# Design review: an antibody Fv against a Nitrospinota ribonuclease P protein

Target, the ribonuclease P protein component from Nitrospinota: MPDQSFRKHERLLHRPQFKKIMAEGRKQRVEDLCTLFYLPNGLGHHRLGIIASRKIGNAVARNRAKRKIREVFRHHKQAGPAGMDVVVVSGRNLVPLPCTKLESKLSKPLRRMK

Starting Fv: VH: QVQLQESGPGLVKPSETLSLTCTVSGFPVRANGWHWVRQAPGKGLEWLGVIYGTSWTYYNTPFTSRLTISVDTSKNQFSLKLSSVTAADTAVYYCARLNPINGTHWGQGTLVTVSS VL: EIVLTQSPDFQSVTPKEKVTITCRASQSVGDNLHWYQQKPDQSPKLLIKHASELVSGIPSRFSGSGSGTDFTLTINSLEAEDAATYYCQQTFLLPLTFGQGTKLEIK

Backbone model:
Amino acid sequence: MPDQSFRKHERLLHRPQFKKIMAEGRKQRVEDLCTLFYLPNGLGHHRLGIIASRKIGNAVARNRAKRKIREVFRHHKQAGPAGMDVVVVSGRNLVPLPCTKLESKLSKPLRRMK
Amino acid sequence: QVQLQESGPGLVKPSETLSLTCTVSGFPVRANGWHWVRQAPGKGLEWLGVIYGTSWTYYNTPFTSRLTISVDTSKNQFSLKLSSVTAADTAVYYCARLNPINGTHWGQGTLVTVSS
Amino acid sequence: EIVLTQSPDFQSVTPKEKVTITCRASQSVGDNLHWYQQKPDQSPKLLIKHASELVSGIPSRFSGSGSGTDFTLTINSLEAEDAATYYCQQTFLLPLTFGQGTKLEIK
């Protein structure tokens, strides 16, 4: 119950939130795996939104990408300054990547969000 | 336990700059977003702005030309400056940490009166 | 900017009665809506977070419900100490905004 409530409130689910972050936030490309957009939210905790379009694969592939990104993000809740809204736009090459490898690629970008 | 305390002059002359400081205890000032909120006598709460980390700020629209929020990490403080004040700026000023997950914290509030 | 409109502005209530206060947002805020209590000459105090989550230490007679644009704060069996002004607040988007407040008085 507490873990689910915490993770629920760490999610960005609505178009106006995505639009604001992608328009006003900083953009960081991570190789050919994904692009991060991030913007401080003033709240003292991170929120994560994920865009995994049909260009990266079918529903199974898209859900696999989202689950990996959420798992990496969950391990890095304390990374960098607290209270960033982060949108991750998944690339095709993220889909086959093992979760441990994805985490190694994202750990430094997540620590250095400003 | 996080504690916040406002300090500064309670009386400011019209056209001058209102200046307040919030001292933060129990948590590093650079590690969060820190807010200013005010309340005119008999009125509701009005959000003024936030500073995040040491330099990222976002100000409520009516205040973008007059408001500055800053951080002093060596004293673990953040500050408010509101320029060109009028009687309409008379209010109780609160500093706050607004974190729905890890907790909210408010200072006790300090009344600032703008009068000749 | 997201405008929060509370209803009623003022309510005079008999102890032990149920009180309902509403907050309507000008656009959906999901569940990023929180309720504060403010007593005279005191700082605001968080009662309910994320629409319905009771904050630790707050009496169980307080509850919240709603999502999207329509939210309700309920006080079951009002007590004298509940006389205060109540504010809703959203954290969906900056700038953060508060409702105009609802003042409860005891008859």

The site centered on a target loop, Asn41 to His45, with Pro40 and the Ala82–Gly83 loop on one side. On the other lay the strand residue Arg47, a helix carrying Pro16, Gln17 and Lys20, and a loop carrying Lys8, His9 and His14.

All structures and binding effects here came from computation, not from experiment. Binder residues are marked VH or VL, and unmarked residues belong to the target. Numbering runs sequentially along each chain and follows no antibody scheme.

## Either side of the central loop

The first variant combined VL p.His50Gln and VL p.Thr91Asp. The histidine had rested against His9, while the threonine lay against Leu43 and hydrogen-bonded to Arg47 through its backbone. The pair was predicted to bind worse than the start, which remained the current lead. The complex could not be modelled reliably, so contacts offered no explanation.

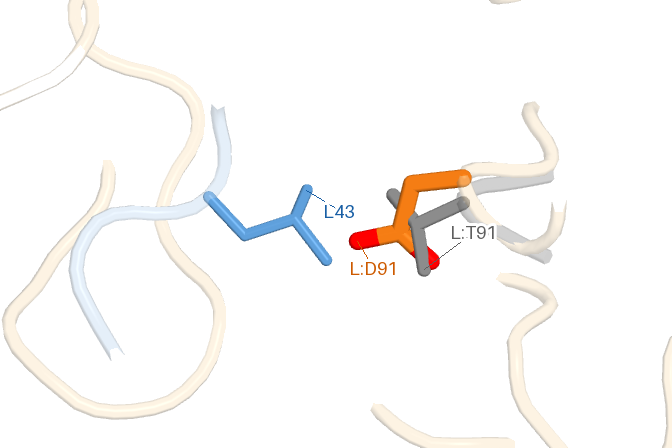
VL p.Thr91Asp near Leu43, with the variant superimposed on the earlier pose; old side chains are gray, new ones orange and target residues blue. Throughout, dashed lines are the polar contacts of just the one model drawn; the description keeps to bonds found in a majority of the models.

VH p.Tyr52Gln replaced a CDR-H2 tyrosine that covered Pro40 and Pro81 to Gly83, hydrogen-bonding to the backbone of the latter stretch. This variant was predicted to bind better and became the current lead. Glutamine gave up Pro81 but bonded to the backbones of Gly42, Ala82 and Gly83, and the VL Phe92 backbone gained a bond to Arg47. A slim, flexible amide probably suited the exposed backbone of the two loops better than a ring.

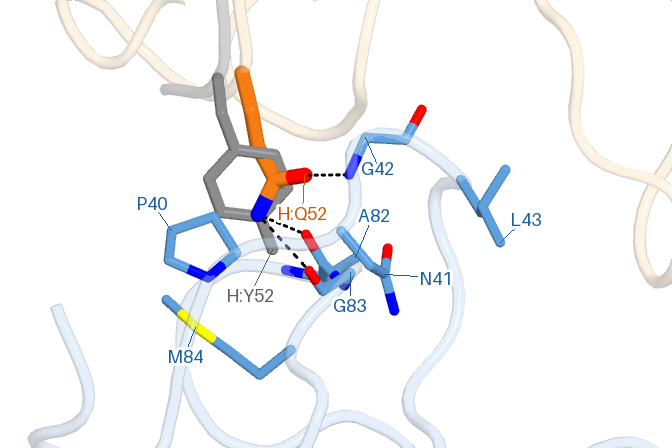
VH p.Tyr52Gln among Pro40 to Leu43 and Ala82 to Met84.

## CDR-L3 and the target helix

VL p.Phe92Pro changed a residue that contacted His14, Pro16 and Gln17 and made backbone hydrogen bonds to Gln17 and Arg47. Predicted binding was far worse than for the current lead. No trustworthy pose emerged, but proline removes the aromatic surface and the backbone NH and constrains the loop, any of which could have mattered.

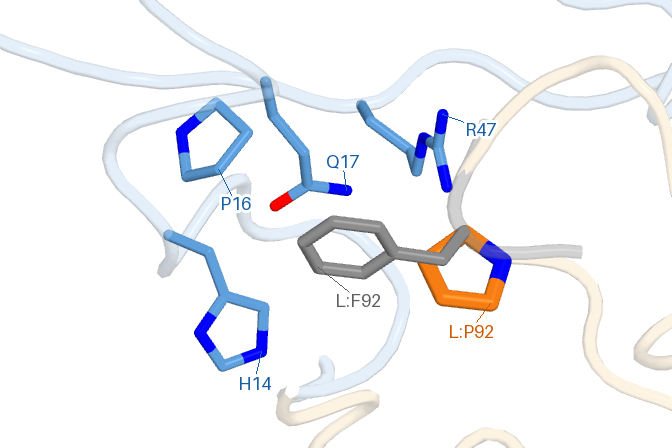
VL p.Phe92Pro with His14, Pro16, Gln17 and Arg47.

VL p.Phe92Tyr altered the same residue, together with VL p.Leu93Arg, where leucine had lain along Pro16, Gln17 and Lys20. This variant was predicted to bind far worse. Tyrosine hydrogen-bonded to Gln17 and the His14 backbone, but arginine only grazed the target. The VL Asp31 salt bridge to Lys8 also disappeared, as did contacts with Pro40 and Asn41. A positive charge near Lys20 and Arg47 was a plausible cause, although neither mutation was tested alone.

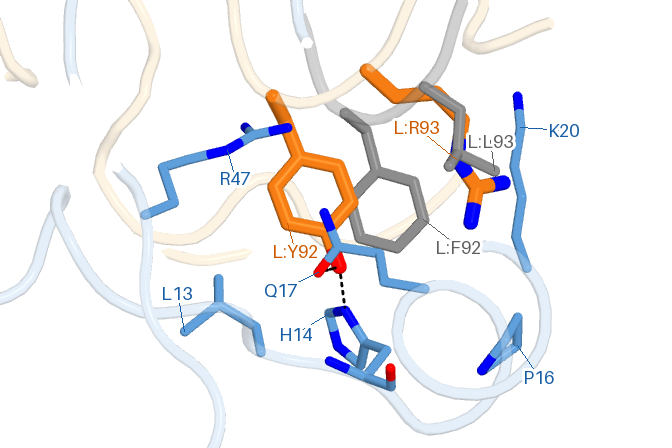
VL p.Phe92Tyr and VL p.Leu93Arg with His14, Pro16, Gln17, Lys20 and Arg47.

VL p.Leu93Val shortened that helix-facing leucine without adding charge. The variant was predicted to bind worse. Valine lost Pro16 and only brushed Gln17 and Lys20, suggesting that this position needed reach as well as hydrophobicity.

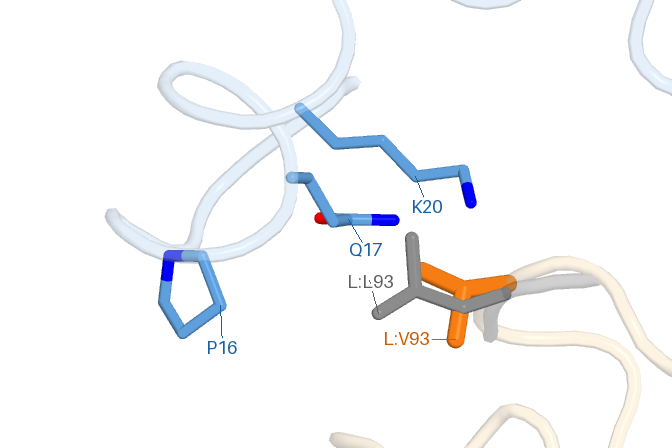
VL p.Leu93Val opposite Pro16, Gln17 and Lys20.

Next door, VL p.Leu94Glu replaced a leucine that leaned on Asn41. Predicted binding stayed about the same, and the mutation was not kept. Glutamate formed a salt bridge with Lys20 and VH Gln52 settled against Gly42, but contacts from VH Gln52 to Pro40, VH Asn99 to Gly44 and VL Phe92 to Arg47 were lost. The gains and losses may have cancelled.

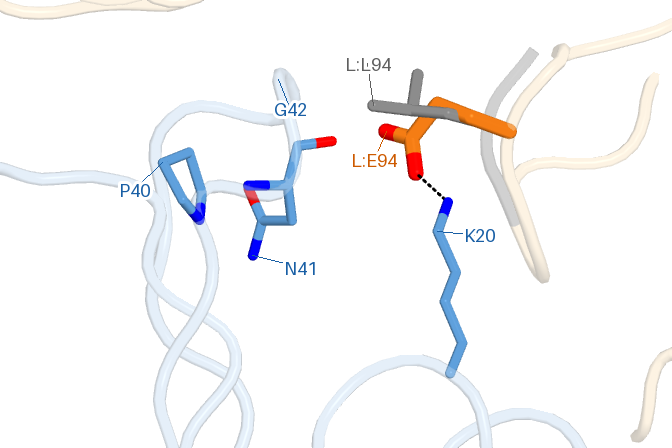
VL p.Leu94Glu with Lys20 and Pro40 to Gly42.

## The VH loops and the Lys8–His9 patch

VH p.Gly33Ser and VH p.Trp56Met came together. The glycine had hardly reached Gly42 and Gly44, and the tryptophan sat against Pro40. The variant was predicted to bind about as well as the current lead and was set aside. Serine contacted Gly42 and bonded to the Ala82 backbone, while methionine spread across Pro40, Pro81, Met84 and Lys114. Broader contact thus brought no evident benefit.

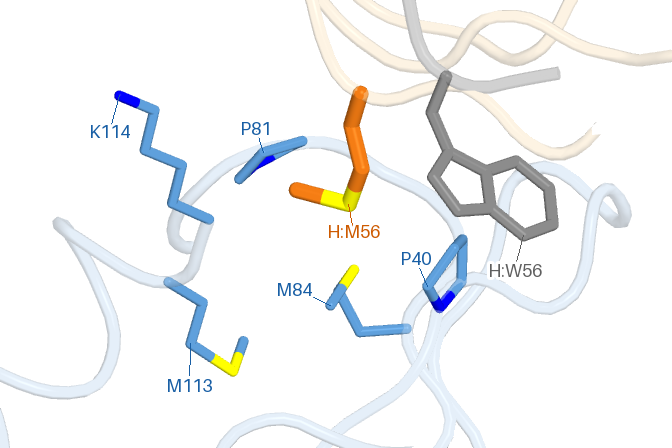
VH p.Trp56Met with Pro40, Pro81, Met84, Met113 and Lys114.

The next variant paired VH p.Asn99Asp with VL p.Asp31Glu. The CDR-H3 asparagine had bonded to the backbone of Leu43 and Gly44, and the CDR-L1 aspartate had a salt bridge to Lys8 and a hydrogen bond to His9. The pair was predicted to bind better, and both mutations entered the current lead. VH Asp99 stayed against Leu43 and Gly44 but bonded to His45 instead, and VH Asn32 picked up the Gly44 backbone. VL Glu31 kept the salt bridge and lay against His9. Extra negative charge against a basic target, or the longer reach of glutamate, may have helped; their shares could not be separated.

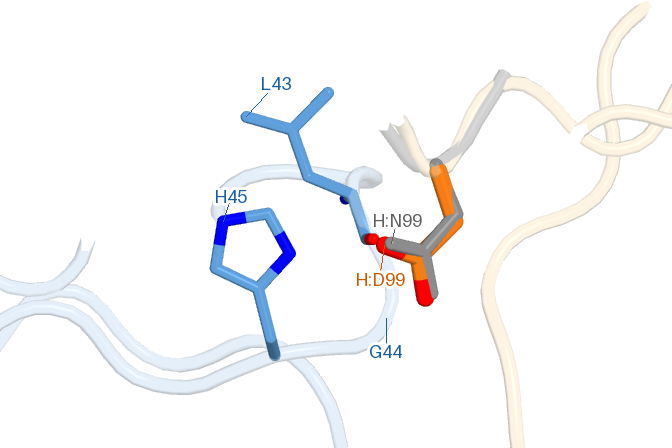
VH p.Asn99Asp beside Leu43, Gly44 and His45.

VL p.His50Gln was then tested alone, replacing the ring that met His9. It was predicted to bind worse than the current lead. Glutamine scarcely reached His9, and VL Glu53 lost its hydrogen bond to that residue, although the VL Leu94 backbone gained one to Lys20. The ring probably both supplied contact and held His9 in place for its neighbor.

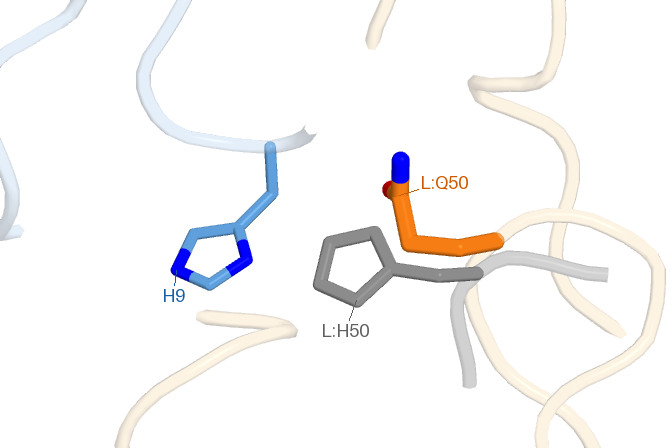
VL p.His50Gln next to His9.

VH p.Ile101Val and VL p.Leu93Val trimmed two hydrophobic residues. The isoleucine had touched Phe6, His9, Glu10 and His45, and the leucine Gln17 and Lys20. Binding was predicted to be far worse. VH Val101 retained only His45, and VL Val93 had no lasting contact. The VL mutation alone had done less harm in an earlier lead, which hinted that both shortenings contributed.

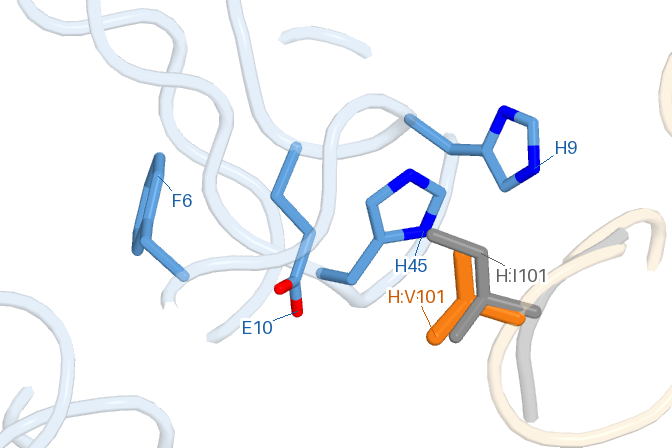
VH p.Ile101Val with Phe6, His9, Glu10 and His45.

## Around Arg47, His45 and Gln17

VL p.Asn32Asp changed a CDR-L1 asparagine in marginal contact with Gln17 and Arg47. The variant was predicted to bind better and took over as the current lead. Aspartate formed a salt bridge with Arg47, and VH Tyr58 gained a hydrogen bond to Lys20. Because the two side chains are nearly the same shape, charge pairing was the likely reason.

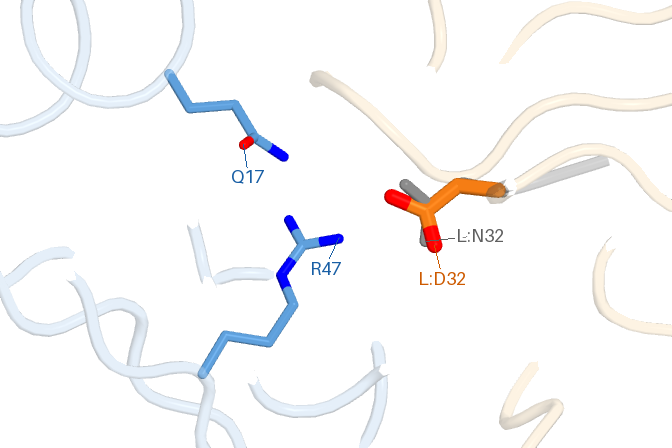
VL p.Asn32Asp with Gln17 and Arg47.

VH p.Ala31Ser, at the fringe of Ala82, was combined with VH p.Ile101Leu, where isoleucine now contacted His9, Glu10 and His45. Predicted binding was essentially unchanged, and neither was carried forward. Serine remained peripheral, while leucine kept Glu10 and His45 and exchanged His9 for Arg7. The VH Asn32 bond to Gly44 and the VL Glu31 contact with His9 lapsed. Leucine apparently preserved the bulk that valine had lacked.

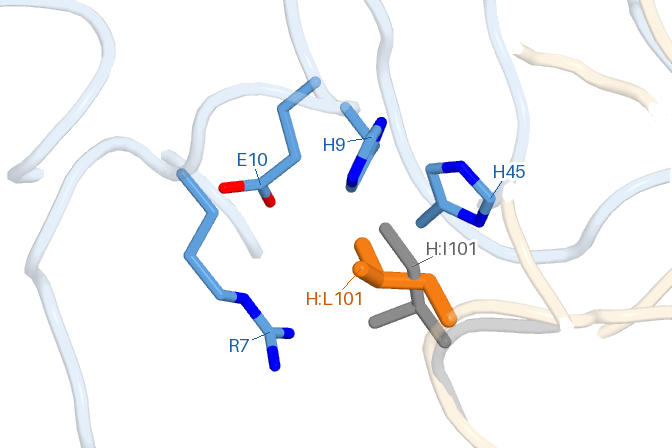
VH p.Ile101Leu with Arg7, His9, Glu10 and His45.

VL p.Phe92Gln and VL p.Leu93His put polar groups where phenylalanine had covered His14 and Gln17 and leucine had covered Pro16, Gln17 and Lys20. The result was predicted to bind far worse. Glutamine hydrogen-bonded to His14 and Gln17 and kept the backbone bonds, but histidine reached only Gln17. The bonds from VH Asn32 to Gly44 and VH Tyr58 to Lys20 were lost. New hydrogen bonds must displace water, and these probably could not repay the lost nonpolar contact.

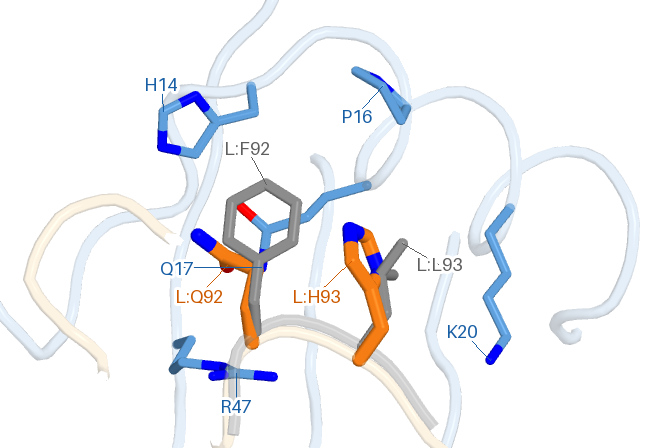
VL p.Phe92Gln and VL p.Leu93His with His14, Pro16, Gln17, Lys20 and Arg47.

## The Pro40 to His45 stretch and the VL rim

VH p.Val50Tyr enlarged a residue that only skimmed Gly42. The variant was predicted to bind worse. Tyrosine contacted Pro40 and Gly42 and bonded to the Pro40 backbone, VH Trp56 reached Arg26 and Lys114, and the Gly44 backbone bond passed from VH Asn32 to VH Asp99. These contacts did not explain the decline, though the rearrangement might have reflected crowding.

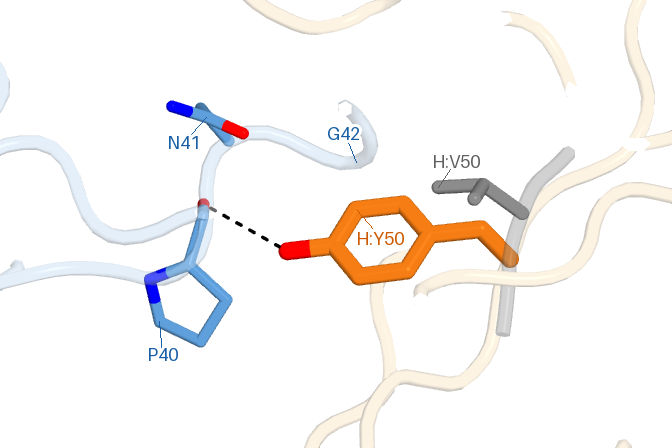
VH p.Val50Tyr beside Pro40, Asn41 and Gly42.

VH p.Asp99Val and VL p.Glu31Gln neutralized two acids, the first bonded to His45 and the second paired with Lys8 and touching His9. Predicted binding was worse than for the current lead. Valine still met Leu43 and Gly44 but could not bond to His45, glutamine made only faint contact with Lys8, and VH Asn32 let go of Gly44. This supported a role for the acids without showing which mattered more.

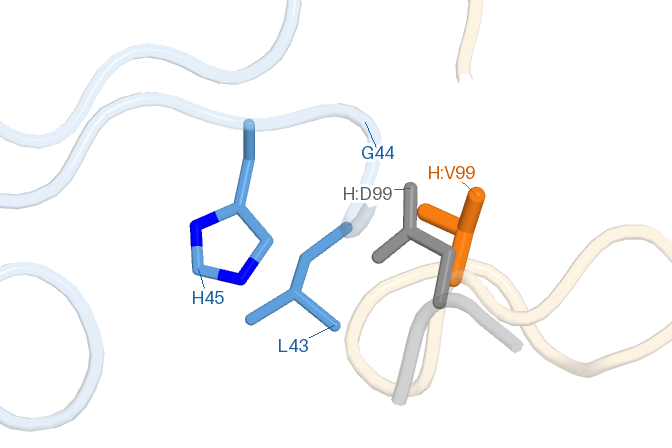
VH p.Asp99Val beside Leu43, Gly44 and His45.

VH p.Trp56Ser removed the ring over Pro40, while VL p.Ser28Arg replaced a serine at the edge of His14. Together they were predicted to bind worse. VH Ser56 hardly reached Pro40, VL Arg28 found no stable partner, and VL Glu31 lost His9, though VH Val50 gained contact with Gly42. Either uncovering Pro40 or adding positive charge could have been responsible.

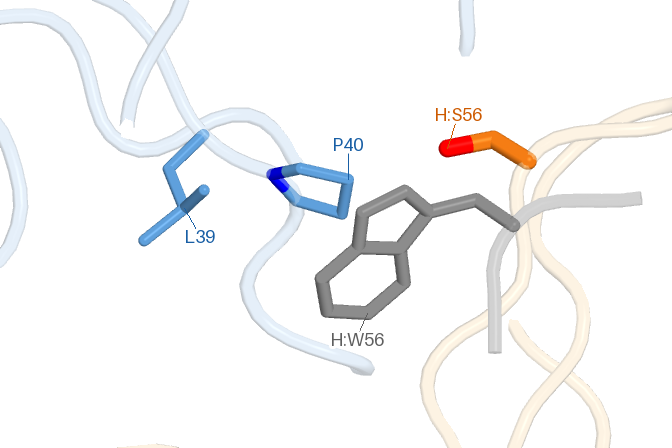
VH p.Trp56Ser with Leu39 and Pro40.

VH p.Val50Ala shrank the valine near Gly42. Predicted binding was about level with the current lead, which was retained. Alanine made no persistent contact, so the valine had probably contributed little, and the position seemed to tolerate less bulk more readily than more.

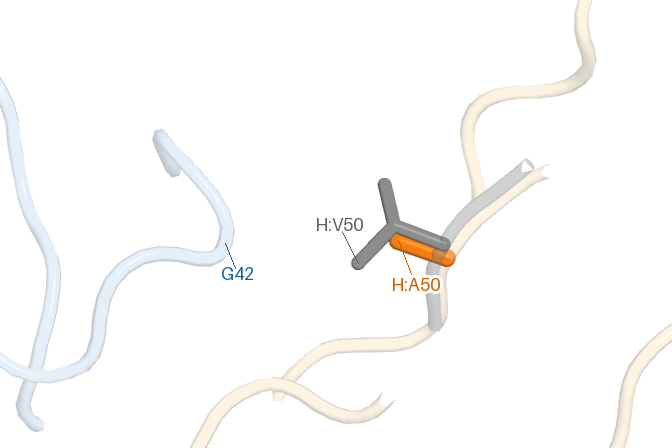
VH p.Val50Ala near Gly42.

VH p.Trp56Leu and VL p.His50Gln replaced the rings on Pro40 and His9, respectively. This variant was predicted to bind worse. Leucine shifted to Pro81, Met84 and Lys114, and glutamine held no contact. VH Gly33 and VH Gln52 gained bonds to the Leu43 backbone, but VH Gln52 lost its Gly83 bond and VH Asp99 lost Gly44 and His45. The VL mutation had already been unfavorable alone, so the effect of leucine remained uncertain.

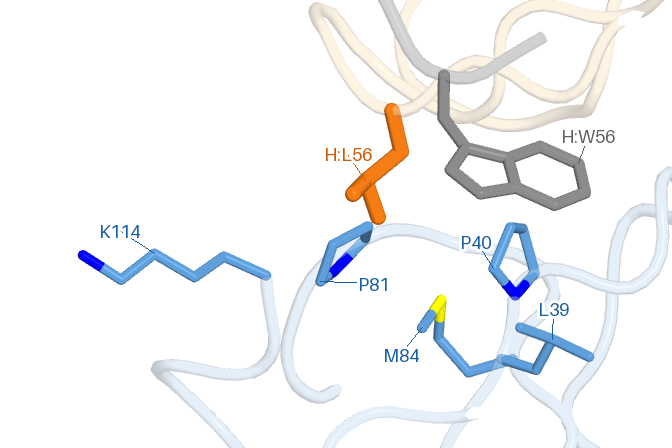
VH p.Trp56Leu with Leu39, Pro40, Pro81, Met84 and Lys114.

## The whole interface

The best design of the series carried VH p.Tyr52Gln, VH p.Asn99Asp, VL p.Asp31Glu and VL p.Asn32Asp, and was predicted to bind far better than the start. Its interface was modelled with confidence.

Its sequence: VH: QVQLQESGPGLVKPSETLSLTCTVSGFPVRANGWHWVRQAPGKGLEWLGVIQGTSWTYYNTPFTSRLTISVDTSKNQFSLKLSSVTAADTAVYYCARLDPINGTHWGQGTLVTVSS VL: EIVLTQSPDFQSVTPKEKVTITCRASQSVGEDLHWYQQKPDQSPKLLIKHASELVSGIPSRFSGSGSGTDFTLTINSLEAEDAATYYCQQTFLLPLTFGQGTKLEIK

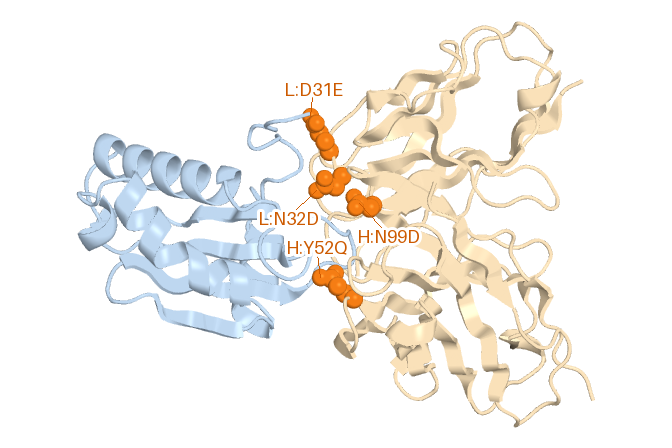
The final complex, with the target pale blue, the binder pale orange and side chains that differ from the start as orange spheres.

The predictions favored acids placed opposite specific partners: VL Asp32 at Arg47 and, tested only as a pair, VL Glu31 at Lys8 and VH Asp99 at His45. Along the exposed backbone of Gly42, Ala82 and Gly83, they preferred glutamine to tyrosine at VH 52. VH His35, VH Asn32 and VH Asn102 supplied further bonds to the central loop's backbone.

Around these polar contacts, the predictions favored keeping full-sized side chains: VL Phe92 and VL Leu93 against His14 and the helix, VL His50 on His9, and isoleucine or leucine at VH 101. Tryptophan or methionine at VH 56 could cover Pro40, VH 50 did best as valine or alanine, and VL 94 accepted leucine or glutamate.

The changes to avoid, by these predictions, were proline at VL 92, valine at VL 93, polar replacement of both together, glutamine at VL 50 and tyrosine at VH 50. Variants that added arginine or put aspartate at VL 91 also fared worse, though always alongside another mutation. Neither extra negative charge nor extra contact was enough by itself to improve predicted binding.